# Shaping a nanobody against a Lar family protein

A phenylalanine on a short strand offered its ring to the binder at this site, with acidic glutamates nearby. The target was a restriction alleviation protein of the Lar family from Streptomycetaceae, possibly just one domain of it, and the binder was a nanobody. Every structure and outcome here was a prediction, with no measured affinity behind it.

Target sequence: MTRTPRPGARCPVCGLDQGFDPWGSDGLTPSFAICSCCFIEFGYEDASNAGVMTARAAWIEAGCPWRGSVSERPAAWDPQVQLIDSLKLP

Starting nanobody: QVQLVESGGGLVQAGGSLTLSCVASGRTDIIRRMGWFRQAPGKEREFVAAIRWIGDRTNYADSVKGRFTISRDDAKNTVYLQMNSLKPEETAVYYCAADRGYSGAYVEEGYEYWGQGTQVTVSS

This is the structural model for those sequences.
């Protein structure tokens, strides 16, 4: 069985920088944290490449929303910028 | 800045049922998961069940699967734990907990906000 490593601090779906590595330093250990932008749970929606593609397509179709609370949203956050960041994901 | 208040604890005979409630207040917009933990006398606090605040995912400790059901009422900012077929070893203080989704969904270290607890006593 081949697992896809997910290194780095960016959400695999929307590209939001989490400020920590949601899949750990090895990219294989899910944190089960929830992304404040797209609301996926690291270890669930992003556990397979098909899951990432499904969640990203749904988030984009909804207009790239910030799904978390407005109080947690960076003041300069913008959905078009977030979309561009998501397109840079592998 | 989140307050959690449990209710519904009490004395019940083995095989009986009980429903616990936990009302959240304050900055409830930042809650991502709510759950229940329990602590029996002389034991460490253990995970019982959790529910995502938004979405439908629930999780249960193996020892309670099929007997306990966690649910929520979004309009009341309330989470419920329906406990059926109760056993004497489930006598414990039951705690409501909430987290902001930062990590550790199924262990107590992952939860930032805690209620004061409600006693459940299951008699033989």
């Amino acid at each position: 069985m081949t697992r896809t490593p997910r290194p780095g601090a960016r959400c695999p779906v929307c590209g939001l920088d989490q400020g920590f590595d949601p899949w750990g330093s090895d990219g294989l250990t899910p944190s089960f944290a929830i992304c404040s932008c797209c609301f996926i749970e690291f270890g669930y929606e992003d556990a397979s490449n098909a899951g990432v593609m499904t969640a990203r397509a749904a988030w984009i179709e909804a207009g790239c929303p910030w799904r978390g609370s407005v109080s947690e949203r960076p003041a300069a956050w913008d959905p078009q910028v977030q979309l561009i960041d998501s397109l840079k994901l592998p | 800045q989140v307050q959690l208040v449990e209710s519904g604890g009490g004395l019940v005979q083995a095989g009986g049922s009980l429903t616990l409630s936990c009302v959240a207040s304050g900055r409830t917009d930042i809650i991502r998961r709510m759950g229940w933990f329990r602590q029996a006398p002389g034991k460490e606090r253990e995970f019982v069940a959790a529910i995502r605040w938004i979405g439908d995912r629930t999780n249960y400790a193996d020892s309670v699967k099929g007997r306990f059901t966690i649910s929520r009422d979004d309009a009341k900012n309330t989470v419920y734990l329906q406990m059926n077929s109760l056993k004497p070893e489930e006598t414990a203080v039951y705690y409501c907990a909430a987290d902001r989704g930062y990590s550790g969904a199924y262990v107590e270290e992952g939860y930032e906000y805690w209620g004061q607890g409600t006693q459940v006593t299951v008699s033989s």

Numbering runs sequentially along each chain and follows no antibody scheme. Each round placed one mutation in the template, the best design so far, and compared the two. The mutations fell in the nanobody's binding loops, CDR1, CDR2 and CDR3.

## 1. Tyrosine 102 to phenylalanine

In CDR3, Tyr102 only grazed the target's Phe20, Ala33 and Glu72. I'd call its mutation to phenylalanine neutral for predicted binding, so the template stayed. The ring still brushed Phe20 and Ala33, and the missing hydroxyl apparently mattered little in this design.

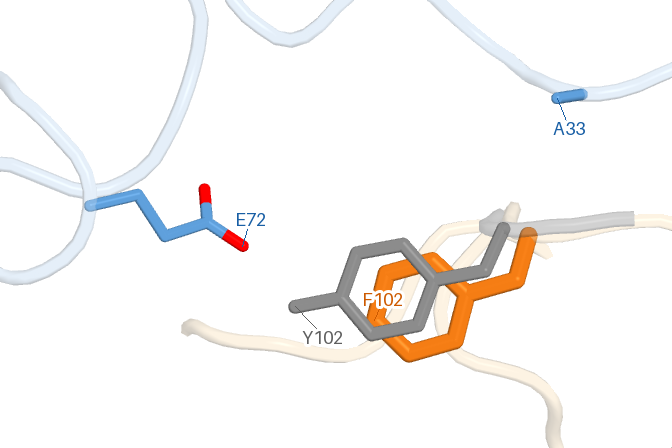
Tyrosine 102 to phenylalanine near target Ala33 and Glu72, with the old side chain gray, the new one orange and target residues blue. These views use one predicted model apiece and draw its polar contacts as dashes; some don't hold up in repeat predictions, and the text doesn't count them.

## 2. Glycine 101 to tyrosine

Gly101 in CDR3 formed a backbone-to-backbone hydrogen bond with the target's Ile34. The tyrosine variant was predicted to perform far worse than the template and was dropped. It could not be placed reliably on the target. Where backbones approach so closely, there was probably little room for a ring.

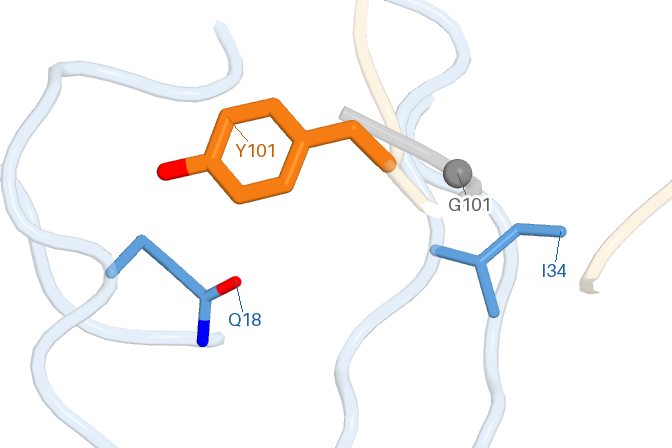
Glycine 101 to tyrosine, laid onto the template's pose, with target Gln18 and Ile34.

## 3. Serine 103 to glycine

Ser103 in CDR3 lightly touched the target's Ser31 and Ala33. Our model suggested that glycine here left recognition about the same, and the template stood. Glycine brushed those residues and the target's Phe32, so the serine side chain had probably contributed little.

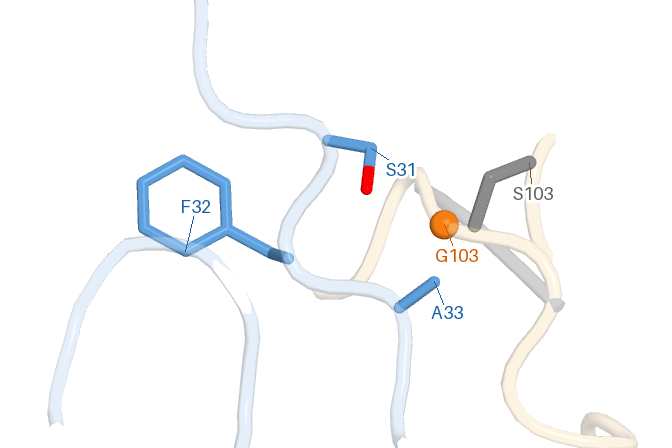
Serine 103 to glycine beside target Ser31, Phe32 and Ala33.

## 4. Glycine 104 to serine

Gly104 in CDR3 made only glancing contact with the target's Ser31. I'd call serine here a winner for predicted binding, by a large margin, and it entered the template.

Ser104 itself merely grazed target Ser31 and Phe32. Elsewhere, binder Arg52 packed against target Phe39, and binder Tyr102 hydrogen-bonded to target Glu72, while some polar links to target Glu41 and Glu45 disappeared. Serine is less flexible than glycine and may have steadied the loop, since its own contacts hardly explained the gain.

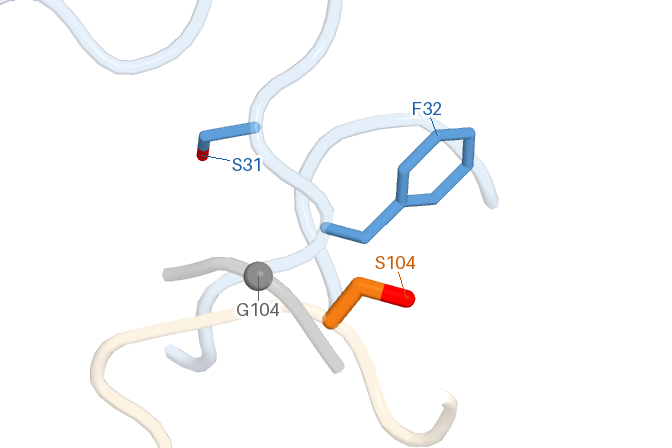
Glycine 104 to serine beside target Ser31 and Phe32.

## 5. Arginine 52 to leucine

Arg52 in CDR2 lay against the target's Ile34 and Phe39, hydrogen-bonded to the Phe39 backbone and formed a salt bridge with Glu45. The leucine variant fared far worse than the template in the prediction and was discarded. No dependable binding pose emerged. Leucine could offer hydrophobic surface, but presumably could not replace arginine's reach, charge and hydrogen bonding.

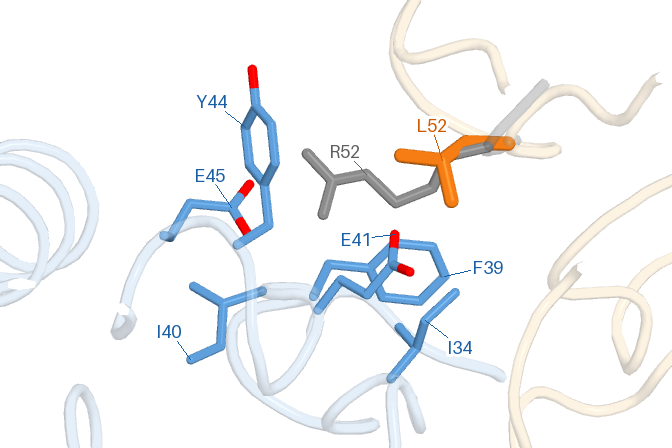
Arginine 52 to leucine among target Ile34, Phe39, Ile40, Glu41, Tyr44 and Glu45.

## 6. Arginine 100 to tyrosine

Arg100 in CDR3 formed a salt bridge with the target's Glu72. Our model suggested that tyrosine here greatly hindered recognition, so arginine stayed. Tyr100 found no lasting contact, and binder Arg52 and Trp53 stopped packing against target Phe39, although binder Arg57 regained a salt bridge to target Glu45. A stiff, uncharged ring may have suited this acidic neighborhood poorly.

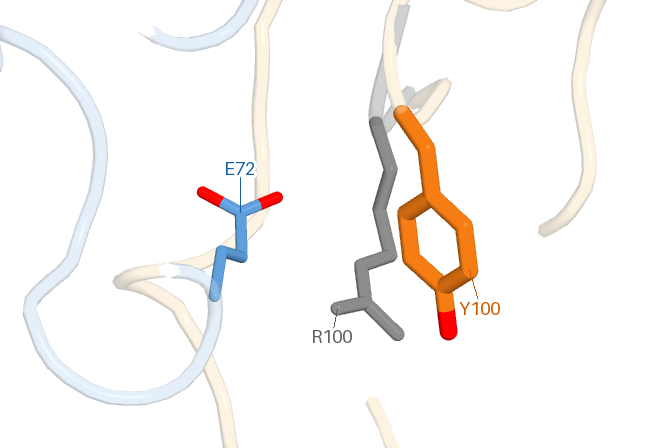
Arginine 100 to tyrosine near target Glu72.

## 7. Arginine 32 to tyrosine

Arg32 in CDR1 rested on the target's Ile34 and Phe39 and formed a salt bridge with Glu72. I'd call tyrosine here a clear winner for predicted binding, and it joined Ser104 in the template.

Tyr32 gave up the salt bridge but packed against target Ile34, Ser36, Phe39, Gly68 and Ser69, hydrogen-bonding to Ser36 and the Ser69 backbone. A broad ring with a polar tip seemed to fit this partly hydrophobic patch better than arginine had. Among other shifts, binder Arg100 gained a hydrogen bond to target Ser71.

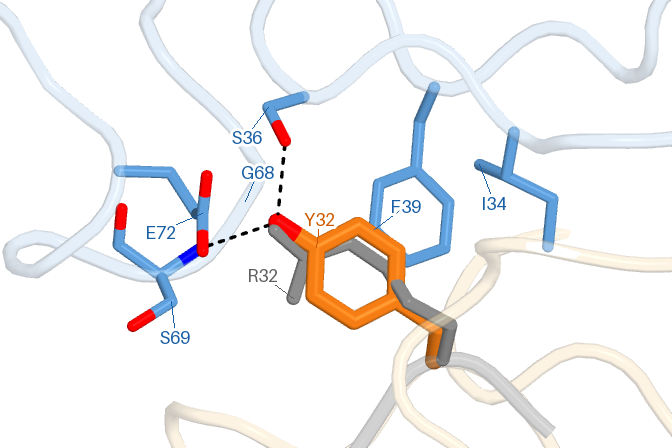
Arginine 32 to tyrosine among target Ile34, Ser36, Phe39, Gly68, Ser69 and Glu72.

## 8. Serine 103 to glycine

In the updated template, binder Ser103 skimmed the target's Ser31, Phe32 and Ala33. The glycine variant performed on par with the template in the prediction and was not kept. The same faint contacts remained, while binder Tyr102 lost its packing against target Glu72 at no evident cost.

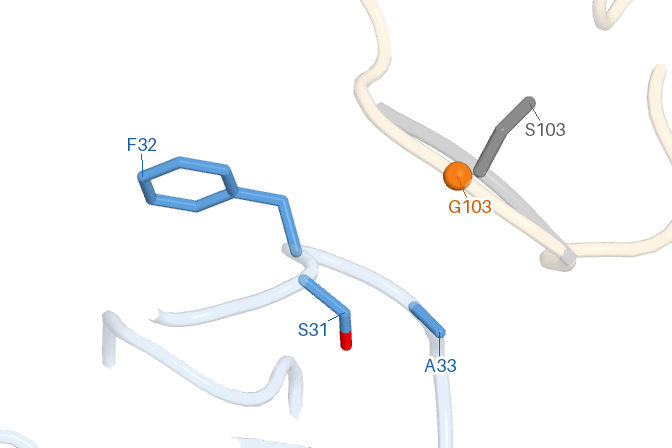
Serine 103 to glycine in the updated template, with target Ser31, Phe32 and Ala33.

## 9. Glycine 101 to glutamine

Binder Gly101 still held its backbone hydrogen bond to the target's Ile34. Our model suggested that glutamine here strongly hindered recognition, and glycine remained.

Gln101 preserved that bond and even added one to target Ser36. However, binder Tyr32 lost packing on target Ser69, and binder Arg52 and Arg100 lost links to target Glu41 and Ser71, respectively. Together with round 2, this implied that a sizeable side chain here disturbed its surroundings.

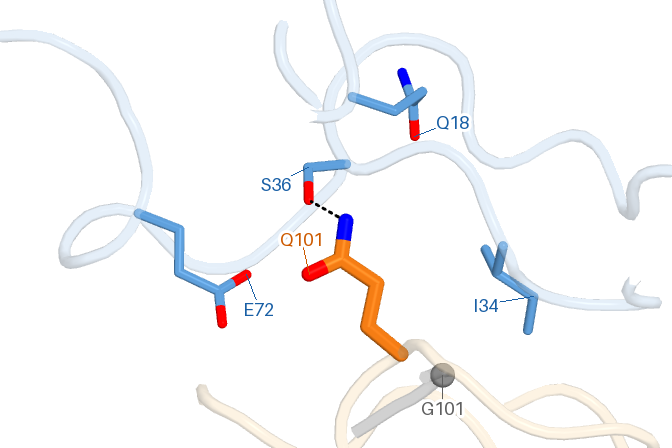
Glycine 101 to glutamine with target Gln18, Ile34, Ser36 and Glu72.

## 10. Arginine 27 to leucine

Arg27 in CDR1 had hydrogen-bonded to the target's Ser71 in the starting design but now had no persistent contact. I'd call leucine here neutral for predicted binding, and the template was unchanged. Leu27 also stayed clear of the target, which probably explained why losing the charge mattered so little.

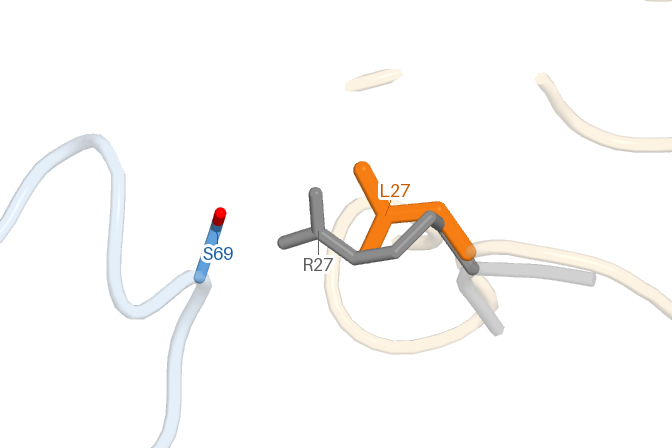
Arginine 27 to leucine, shown with target Ser69.

## 11. Isoleucine 54 to arginine

Ile54 in CDR2 leaned on the target's Phe39 and Arg67. The arginine variant was predicted to perform about as well as the template and was set aside. Arg54 kept that packing and added a hydrogen bond to the target's Arg67 backbone, while binder Arg52 lost its salt bridge to target Glu41. These changes may have offset each other.

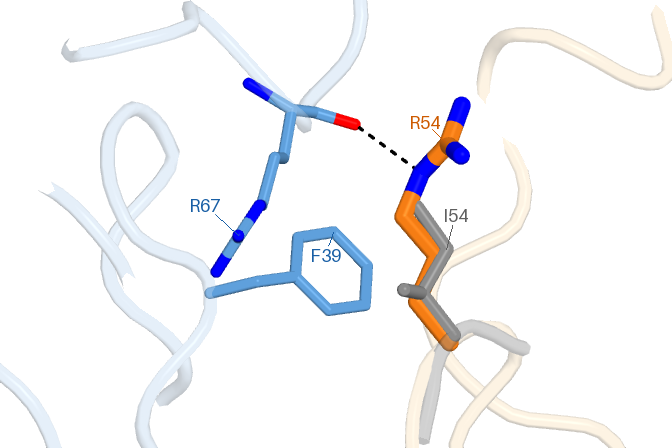
Isoleucine 54 to arginine against target Phe39 and Arg67.

## 12. Serine 104 to isoleucine

By now, binder Ser104 packed against the target's Phe32. Our model suggested that isoleucine here severely hindered recognition, so serine stayed.

Ile104 only grazed target Ser31. Binder Tyr106 picked up contacts with target Phe32 and Glu41, but binder Ile30 and Arg100 let go of target Ser69 and Ser71, respectively. Since serine had also beaten glycine, the position seemed to favor a small side chain over either a bulky one or none.

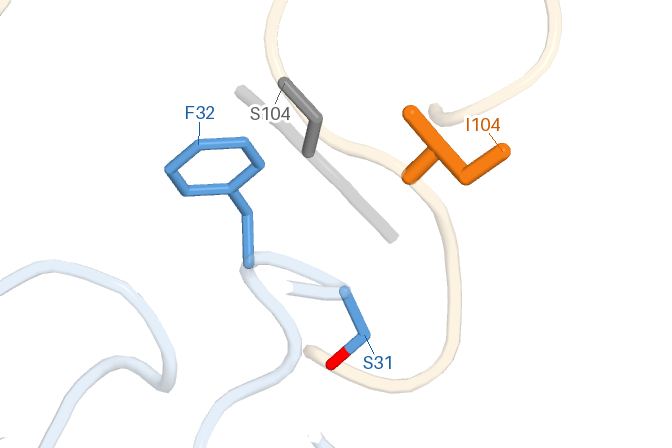
Serine 104 to isoleucine beside target Ser31 and Phe32.

## 13. Arginine 100 to lysine

Binder Arg100 hydrogen-bonded to the target's Ser71 and paired with Glu72. I'd call lysine here neutral for predicted binding, and arginine was retained.

Lys100 made no stable contact, so the salt bridge was apparently dispensable. Tyrosine had also lost contact in round 6, on an earlier template, yet had fared far worse. What mattered may have been a flexible, positive side chain near the acidic surface.

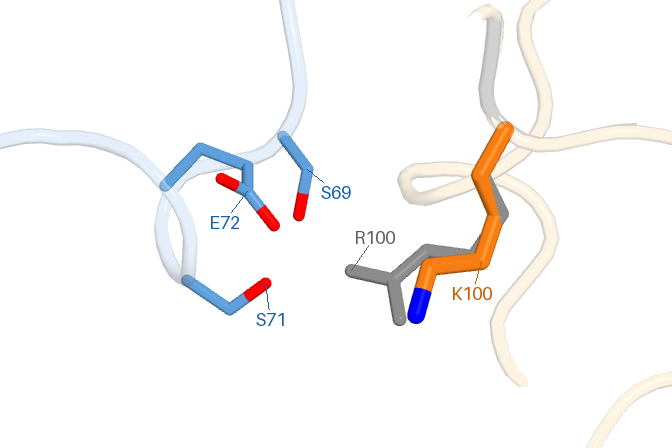
Arginine 100 to lysine near target Ser69, Ser71 and Glu72.

## 14. Arginine 33 to phenylalanine

Arg33 in CDR1 hydrogen-bonded to the backbone of the target's Phe32 and lay against Ile34. The phenylalanine variant performed far below the template in the prediction and was rejected. Its position on the target was uncertain. The ring could not donate that hydrogen bond, and it likely made a poor neighbor for target Glu41.

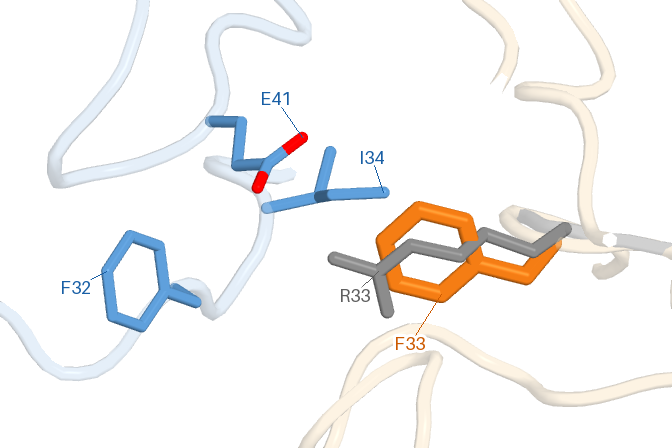
Arginine 33 to phenylalanine, laid onto the template's pose, with target Phe32, Ile34 and Glu41.

## 15. Isoleucine 30 to leucine

Ile30 in CDR1 packed against the target's Ser69. Our model suggested that leucine here plainly enhanced recognition, and it joined Tyr32 and Ser104 in the template. Leu30 only brushed target Ser69 and Ser71, and binder Arg52 lost its salt bridge to target Glu41. The contacts did not explain the improvement.

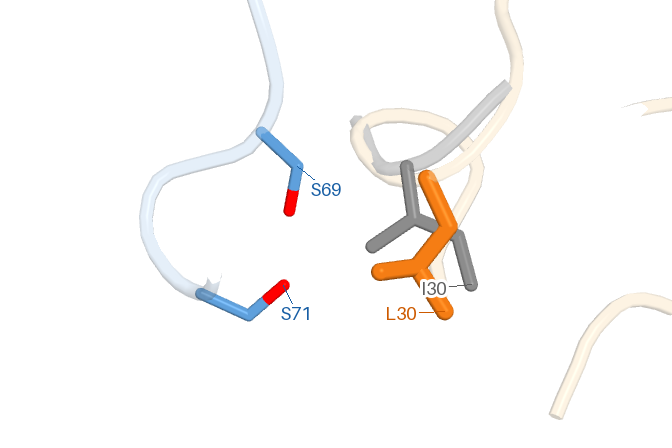
Isoleucine 30 to leucine near target Ser69 and Ser71.

## 16. Tyrosine 32 to glutamate

Binder Tyr32 covered the target's Ile34, Ser36, Phe39 and Gly68, with hydrogen bonds to Ser36 and the Ser69 backbone. I'd call glutamate here a heavy loser for predicted binding, so tyrosine stayed.

Glu32 kept only the packing on target Ile34 and Phe39. The pose shifted, and binder Arg52 left target Phe39, though new polar contacts formed around target Glu41, Tyr44 and Glu45. Losing the ring and placing a negative charge near target Glu72 probably both hurt.

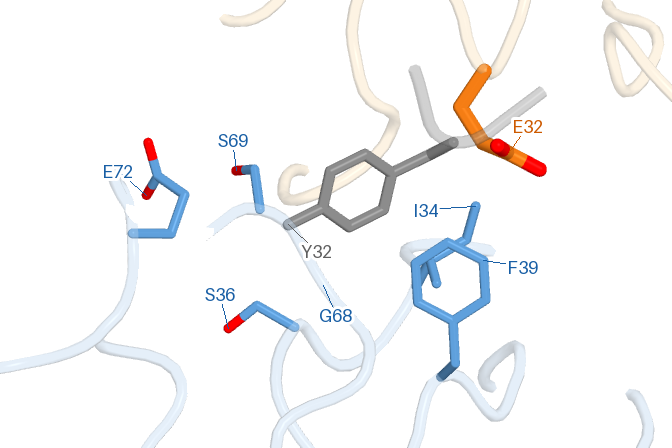
Tyrosine 32 to glutamate among target Ile34, Ser36, Phe39, Gly68, Ser69 and Glu72.

## 17. Arginine 57 to lysine

Arg57 in CDR2 lay along the target's Glu41 and Tyr44 and formed a salt bridge with Glu41. The lysine variant was predicted to perform far worse than the template and was dropped. It yielded no trustworthy pose. Charge alone seemed insufficient here, perhaps because arginine's flat guanidinium group could both pack against a ring and pair with a carboxylate.

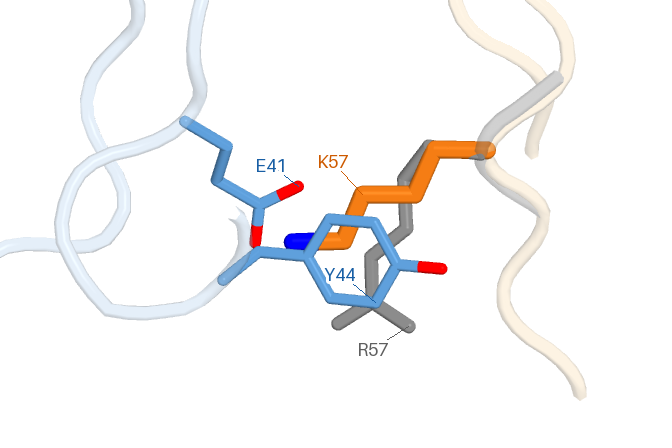
Arginine 57 to lysine, laid onto the template's pose, with target Glu41 and Tyr44.

## 18. Isoleucine 54 to methionine

Binder Ile54 still rested against the target's Phe39 and Arg67. Our model suggested that methionine here did not appreciably affect recognition, and isoleucine remained. Met54 packed on the same residues, as arginine had, so the position appeared to accept varied side chains with enough nonpolar length.

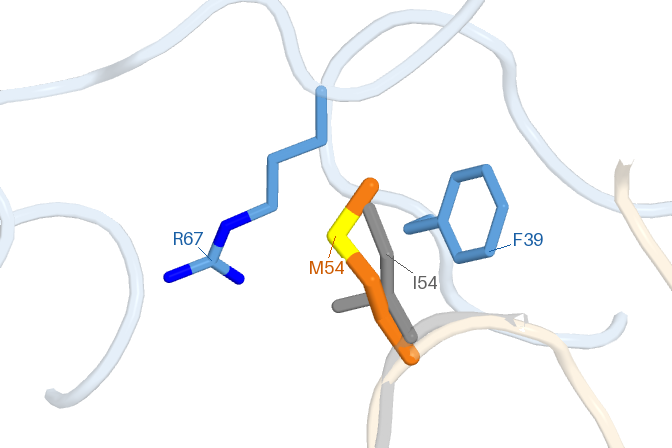
Isoleucine 54 to methionine against target Phe39 and Arg67.

## The resulting design

The best design came from round 15 and carried glycine 104 to serine, arginine 32 to tyrosine and isoleucine 30 to leucine. It was predicted to bind far better than the starting nanobody, with a confidently modelled interface.

Final nanobody: QVQLVESGGGLVQAGGSLTLSCVASGRTDLIYRMGWFRQAPGKEREFVAAIRWIGDRTNYADSVKGRFTISRDDAKNTVYLQMNSLKPEETAVYYCAADRGYSSAYVEEGYEYWGQGTQVTVSS

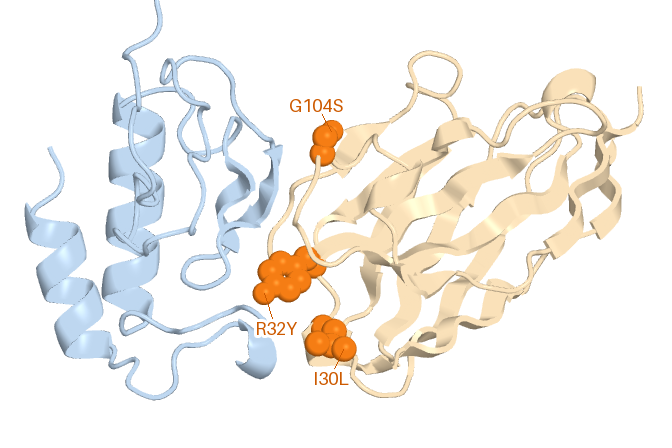
The whole final complex, with the target pale blue, the binder pale orange and the side chains that differ from the start as orange spheres.

## What this target wanted

The predictions favored covering the target's Ile34 and Phe39 while meeting its glutamates with positive charge. On the binder, position 32 did best with tyrosine, which combined packing with hydrogen bonds. Arg33 and Arg52 joined target backbone hydrogen bonds to salt bridges with Glu41 and Glu45, respectively, and Arg57 engaged target Glu41 and Tyr44.

In CDR3, the predictions favored glycine at 101 against the target's Ile34 backbone, a small serine at 104, and arginine or lysine at 100. Leucine was preferred at binder position 30 for unclear reasons, while 27, 54, 102 and 103 tolerated the substitutions tried.

The binder changes to avoid, by these predictions, were bulk at 101 or 104, an acid at 32, a ring at 100, hydrophobic replacements at 33 or 52, and even the seemingly conservative lysine at 57.